# Side-chain replacements in a minibinder for a tick salivary lipocalin

The target is a putative group IX salivary lipocalin from Rhipicephalinae, or possibly one domain of it: MRSMGFLRRPLLILSILVHCKCQSGDDSETGDTSVKAIYVKKLLNGTDPLIVFLGNEGEINHPICWQSMKTDNIERGFRHNLTYFRKDKQCRKKHGSWQVRNTTYRVSRRKQVPTTGVTALMANGATDEDISRVYDIFYAQPFCFVMGTPQNESAGFTMGSNGLRISPDDSRCLLWGPVNIQRETRIVCEEEFFNLCNNVGIYPYRYRKRVCDTEEEE

The starting design is a 64-residue minibinder: MLEFLIPFDELKKMDKESFEDAMKNFKEGVKKKAKSPEGFTPEEQKEVIDYNRKLQKYYYYNFL

Predicted complex (target, then binder):
């Protein structure tokens, strides 16, 4: 037995063949130089709060009222104050607690699918493992984007037209956009969400201002 | 049409609670068939995918 270091994928040839080592920085221009990554960066760099308008989330944890507000730029990334409401396991009522996370977003164009890396920190500095991960960017426009948990290789399918997938209990597929997006524009984004987040066994979420904007208990 | 699929004409008459129960039954039907020896044919896969998209979209806009 030799644990072949699963950590080290044998895609070695790819990195060697480029042989232009300085190219580590220019993988940003690859065939995956998708407009998607550019649009997500622009939205993450914006001053408008970003919220989740529609979501499909797995059984275990499906927070609501996601909001992300930029606080800072960092080298190759954006720092945000991310908030969300974590429901109790009994979720049928408004039981739960608001979470606040100092969050770093890093957008990558290197892979076949561009990604957003999310590192969300709890108040004590530990990583919030529920939401901190690398998300695939499935769709992006200047005014919205859809990102979610990567498809596992066992599915072998893209989301939507090519196969049926039963969502893992920790899956997540989210439509993000500025809180003040125009209604007609948001509808275009929502249609793409339904095309891209078509998984069985997902908890549906739709943003409701009355629910999310109130700190009052009305 | 697969046995666990409720026709949309009937779904559209349901209140929120009944519709949510139907969504649960749909989910369980898909899980059971996916684990069965015969699984899904390609035609059944397409039917279920299209049904789920319509089901979710209707739920989001009419009950959420």

The site comprises a target helix bearing Glu190, Glu191 and Phe194, the loop from Cys197 to Arg208, and nearby Leu54, Asn56, Leu164 and Ile166. The binder meets it mainly with its second and third helices, and every replacement is in the binder. All structures and outcomes here are computed predictions, not laboratory measurements.

## Glutamine 56 to arginine

Problem: What does glutamine 56 to arginine, in the third helix, do to the starting design?

Solution: The design is predicted to bind more tightly and becomes the running best. Glutamine only grazes the target, whereas arginine lies against its Phe194 and hydrogen-bonds to its Asn56 and Cys197 backbone. Greater reach probably helps.

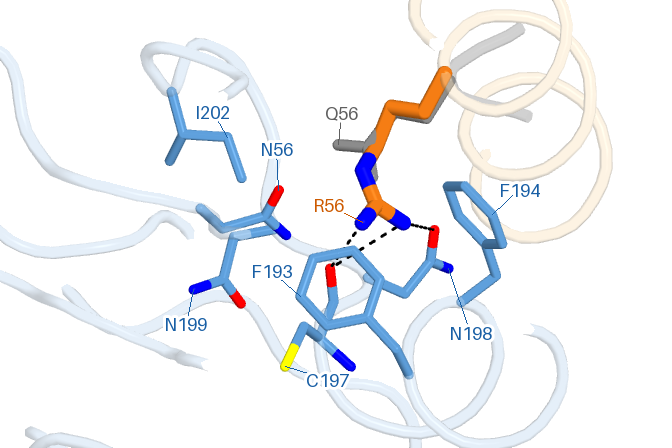
Glutamine 56 (gray) to arginine (orange), with target residues including Asn56, Phe194 and Cys197 in blue. These views use one predicted model apiece and draw its polar contacts as dashes; the text follows the consensus of the predictions, so the two can differ.

## Arginine 56 to histidine

Problem: How does arginine 56 to histidine compare?

Solution: It is inferior by the score, so arginine stays. The shorter histidine loses the hydrogen bonds and only brushes the target's Asn56, Phe194 and Asn199.

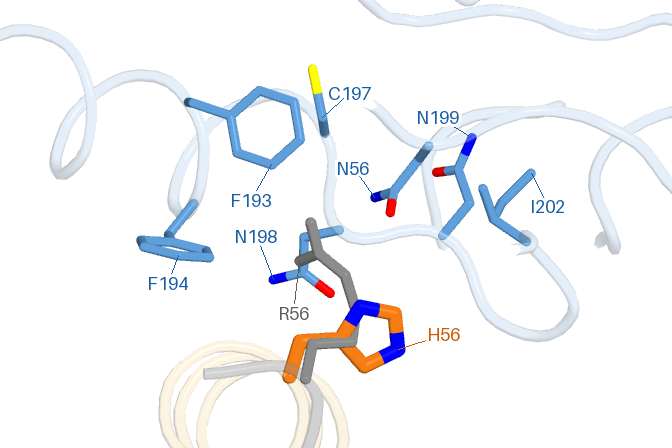
Arginine 56 to histidine, near target Asn56, Phe194 and Asn199.

## Asparagine 52 to alanine

Problem: What follows from asparagine 52 to alanine, also in the third helix?

Solution: Predicted binding is weaker, and asparagine remains. Its amide hydrogen-bonds to the target's Asn198 side chain and the backbone of Asn198 and Asn199. Alanine's methyl group cannot, and merely rests on target Leu164.

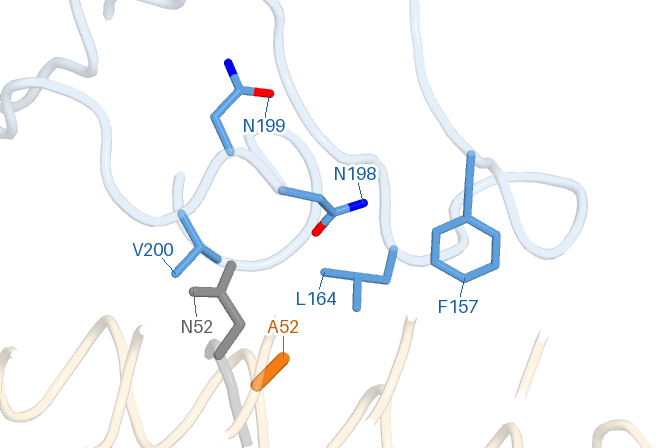
Asparagine 52 to alanine, near target Leu164, Asn198 and Asn199.

## Asparagine 52 to threonine

Problem: And asparagine 52 to threonine?

Solution: This design is also inferior by the score and is dropped. Threonine touches target Asn198 without hydrogen-bonding, suggesting that the loop needs the amide's geometry as well as its polarity.

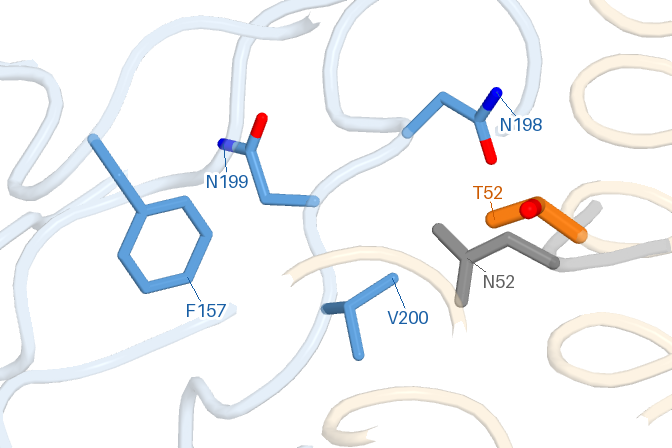
Asparagine 52 to threonine, near target Asn198 and Asn199.

## Tyrosine 61 to methionine

Problem: What happens with tyrosine 61 to methionine, late in the third helix?

Solution: The design is predicted to bind far more weakly, so tyrosine stays. Tyrosine hydrogen-bonds to target Glu190 and leans on Phe194 and Arg206. Methionine has neither ring nor hydroxyl, but the complex is too uncertain to assign it contacts.

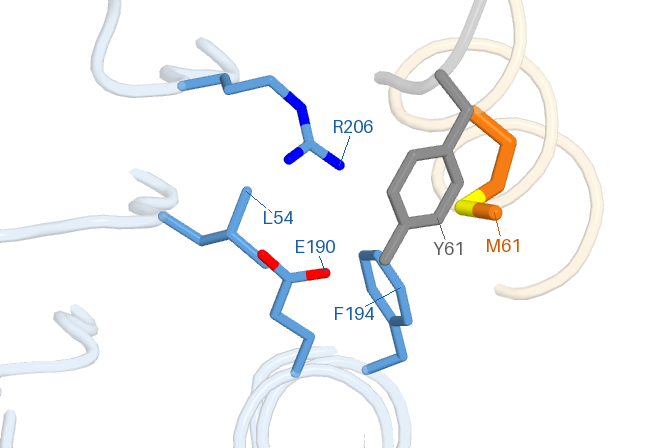
Tyrosine 61 to methionine, near target Glu190, Phe194 and Arg206.

## Tyrosine 61 to asparagine

Problem: How does tyrosine 61 to asparagine fare?

Solution: Far inferior by the score, it too is discarded. Again no reliable binding arrangement emerges. Tyrosine may suit this spot because it both covers target Phe194 and reaches Glu190.

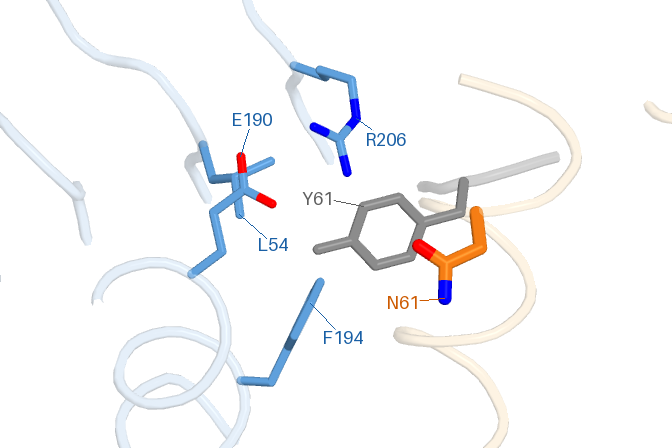
Tyrosine 61 to asparagine, near target Glu190, Phe194 and Arg206.

## Arginine 56 to serine

Problem: What is the effect of arginine 56 to serine?

Solution: Binding is predicted to weaken, and arginine is retained. Serine hardly reaches target Phe194 and appears too short to hydrogen-bond to the target's Asn56 or Cys197.

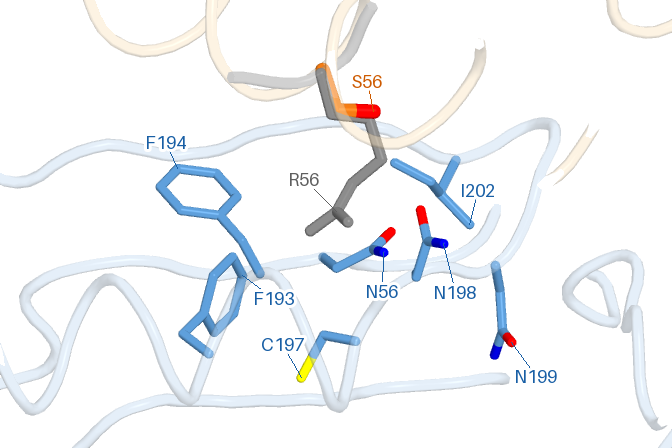
Arginine 56 to serine, near target Asn56, Phe194 and Cys197.

## Tyrosine 60 to threonine

Problem: What comes of tyrosine 60 to threonine, in the third helix?

Solution: The design is superior by the score and becomes the running best. Tyrosine spreads over target Leu54, Phe193, Phe194, Pro204 and Tyr205, with hydrogen bonds to Gly55, Asn56 and Arg206. Threonine simply touches Phe194 and Arg206, while binder Arg53 gains contact with Phe194. The contacts do not explain the gain, though a smaller side chain may seat more easily.

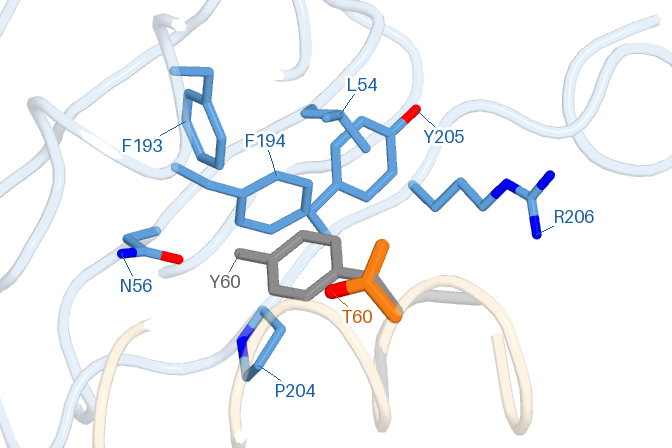
Tyrosine 60 to threonine, near target Leu54, Phe194, Pro204 and Arg206.

## Arginine 53 to leucine

Problem: Where does arginine 53 to leucine, in the third helix, leave the design?

Solution: Predicted binding is about the same, and the running best stands. Leucine loses arginine's hydrogen bond and packing with target Asn195 but still covers Phe194, which may be what matters more.

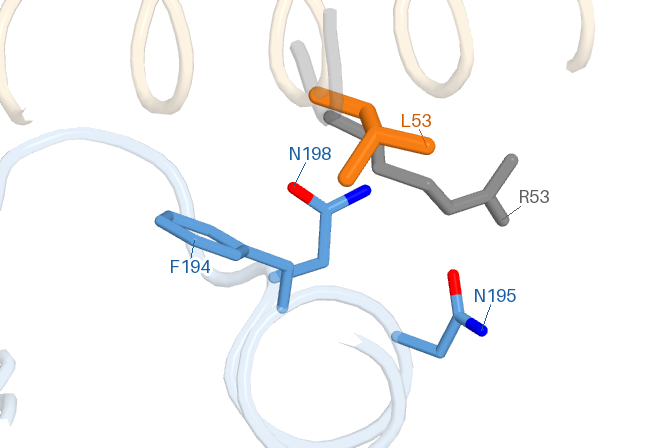
Arginine 53 to leucine, near target Phe194 and Asn195.

## Isoleucine 49 to glutamate and arginine 56 to tyrosine

Problem: What do isoleucine 49 to glutamate and arginine 56 to tyrosine, both in the third helix, do together?

Solution: The pair is far inferior by the score, and neither is kept. Glutamate touches target Leu164 as isoleucine does, but puts charge against a nonpolar group. Tyrosine rests on target Ile202, forfeiting arginine's hydrogen bonds, here to Asn198 and the Phe194 and Cys197 backbone. Either replacement could be responsible.

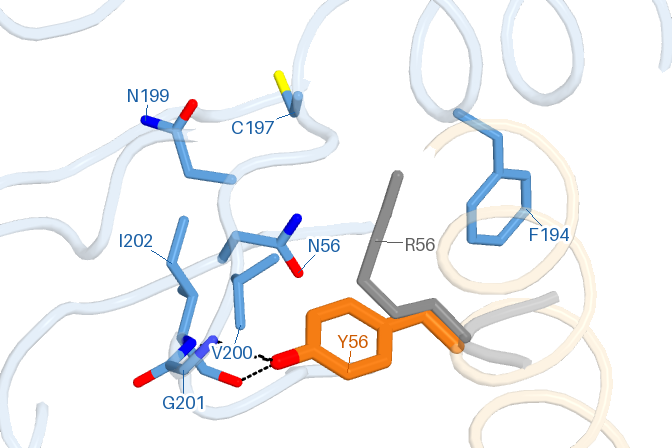
Arginine 56 to tyrosine, near target Phe194, Cys197 and Ile202.

## Isoleucine 49 to phenylalanine and threonine 60 to valine

Problem: What about isoleucine 49 to phenylalanine with threonine 60 to valine?

Solution: This design is predicted to bind more tightly and takes over as the running best. Residue 49 shifts from target Leu164 to Asn198, adding a hydrogen bond from its own backbone. Valine, threonine's nonpolar counterpart, keeps target Phe194 and Arg206, adds Leu54 and Pro204, and bonds to Arg206 through its backbone. Binder Glu20 and Met23 also meet target Tyr203. Neither replacement can be credited alone.

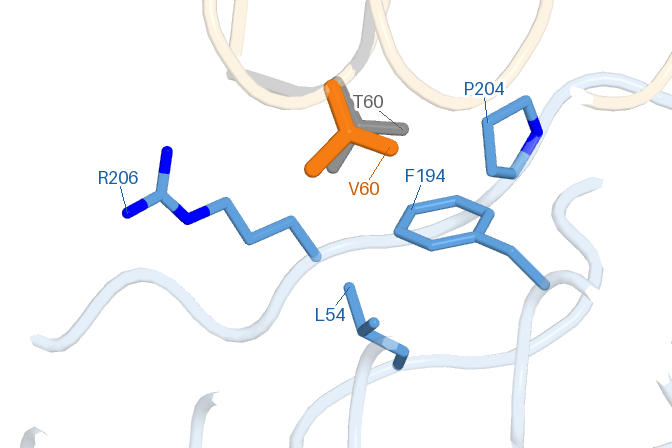
Threonine 60 to valine, near target Leu54, Phe194, Pro204 and Arg206.

## Arginine 53 to leucine, alongside Phe49 and Val60

Problem: How does arginine 53 to leucine fare in this setting?

Solution: The designs are about level by the score, so arginine stays. Leucine gives up a salt bridge to target Glu191 and side-chain hydrogen bonds to Glu191 and Asn195. Packing on Phe194 and Asn195 survives, as does the backbone's bond to Asn198, and these apparently suffice.

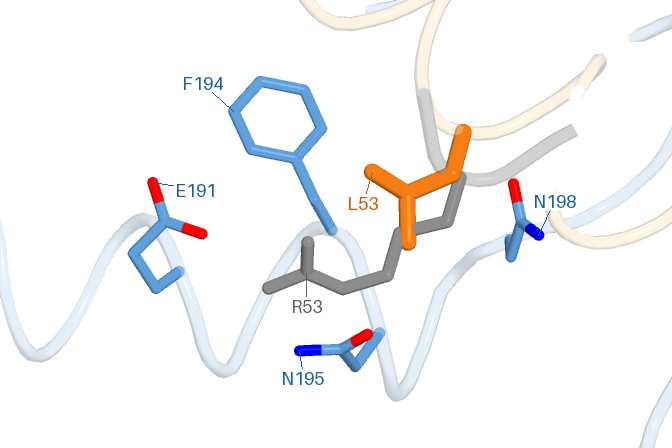
Arginine 53 to leucine, near target Glu191, Phe194, Asn195 and Asn198.

## Lysine 27 to threonine

Problem: What results from lysine 27 to threonine, in the second helix?

Solution: Tighter binding is predicted, making this the running best. Both side chains lie against target Val200 and Gly201, so the contacts offer no explanation. A compact, uncharged residue may suit this nonpolar stretch.

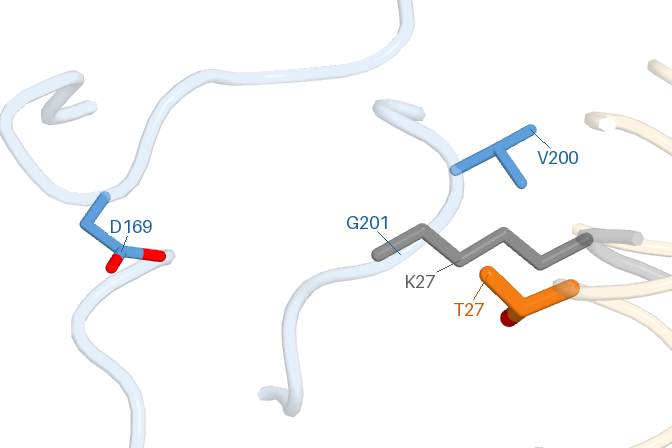
Lysine 27 to threonine, near target Val200 and Gly201.

## Glutamate 20 to leucine

Problem: How does glutamate 20 to leucine, in the second helix, turn out?

Solution: Predicted binding is essentially unchanged, and glutamate remains. Both residues touch target Tyr203, and losing the hydrogen bond from the binder's backbone seems to cost little.

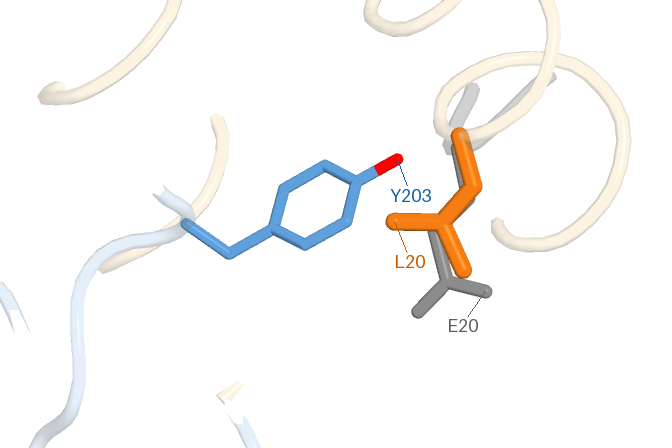
Glutamate 20 to leucine, beside target Tyr203.

## Glutamine 45 to tyrosine and arginine 56 to leucine

Problem: What happens when glutamine 45 to tyrosine, early in the third helix, accompanies arginine 56 to leucine?

Solution: The design is predicted to bind far more weakly and is set aside. Tyrosine adds target Leu164 to glutamine's contact with Met159. Leucine keeps only target Pro204, losing Phe194 and the hydrogen bonds to Asn56, Cys197 and Ile202. Earlier results make arginine's loss a likely contributor, though the effects are not separated.

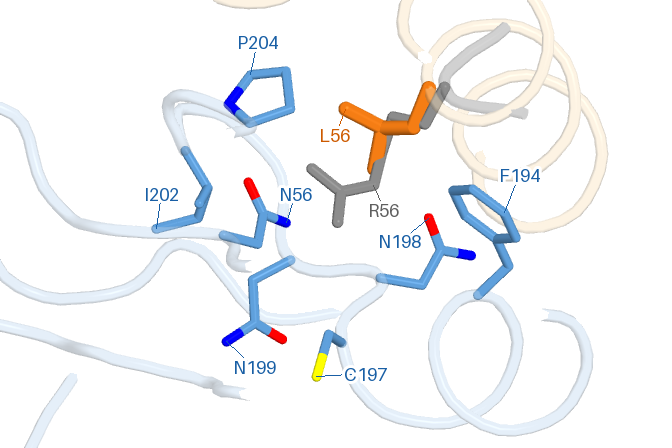
Arginine 56 to leucine, near target Asn56, Cys197, Ile202 and Pro204.

## Arginine 53 to lysine and tyrosine 59 to leucine

Problem: What do arginine 53 to lysine and tyrosine 59 to leucine, both in the third helix, bring?

Solution: The pair is inferior by the score, and the running best holds. Lysine preserves most of arginine's contacts, including the salt bridge to target Glu191. Leucine keeps target Pro204 but loses Tyr203, as does binder Glu20. Since position 53 tolerates leucine, the missing tyrosine is the likelier cause, but it is not tested alone.

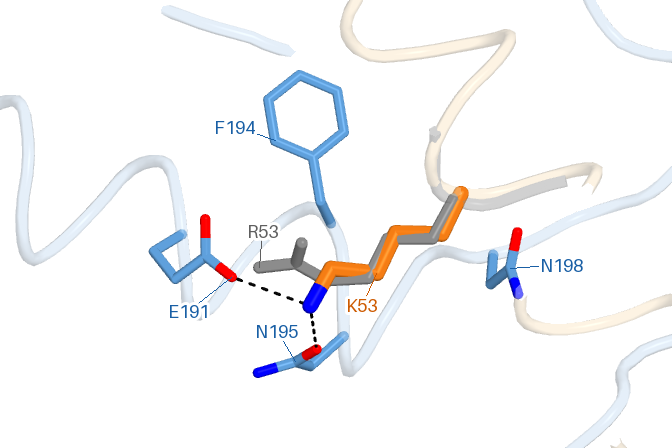
Arginine 53 to lysine, near target Glu191, Phe194 and Asn195.

## What this target wants from a binder

The best design overall carries Thr27, Phe49, Arg56 and Val60, and is far superior to the start by the score, with a confidently modelled interface: MLEFLIPFDELKKMDKESFEDAMKNFTEGVKKKAKSPEGFTPEEQKEVFDYNRKLRKYYVYNFL

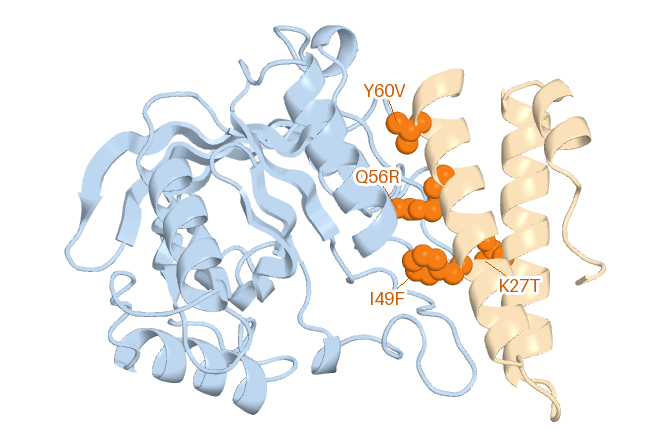
The final complex, target in pale blue and binder in pale orange, with side chains that differ from the start as orange spheres.

The predictions favor a third helix that covers the target's Phe194 and hydrogen-bonds to the adjoining loop. Binder position 56 calls for arginine's long reach to target Asn56 and the loop backbone, position 52 for asparagine's amide against Asn198 and Asn199, and position 61 for tyrosine's ring and hydroxyl at Phe194 and Glu190.

Compact side chains are favored at binder position 60, near target Leu54 and Pro204, and at 27, against Val200. Phe49 and Val60 are supported only as a pair, and Tyr59 is probably worth keeping against target Tyr203. Binder positions 20 and 53 accept leucine without predicted gain.

The predictions argue against giving up the binder's Asn52, Arg56 or Tyr61, and against judging a side chain by how much it touches, since the extensively engaged Tyr60 is outdone by threonine.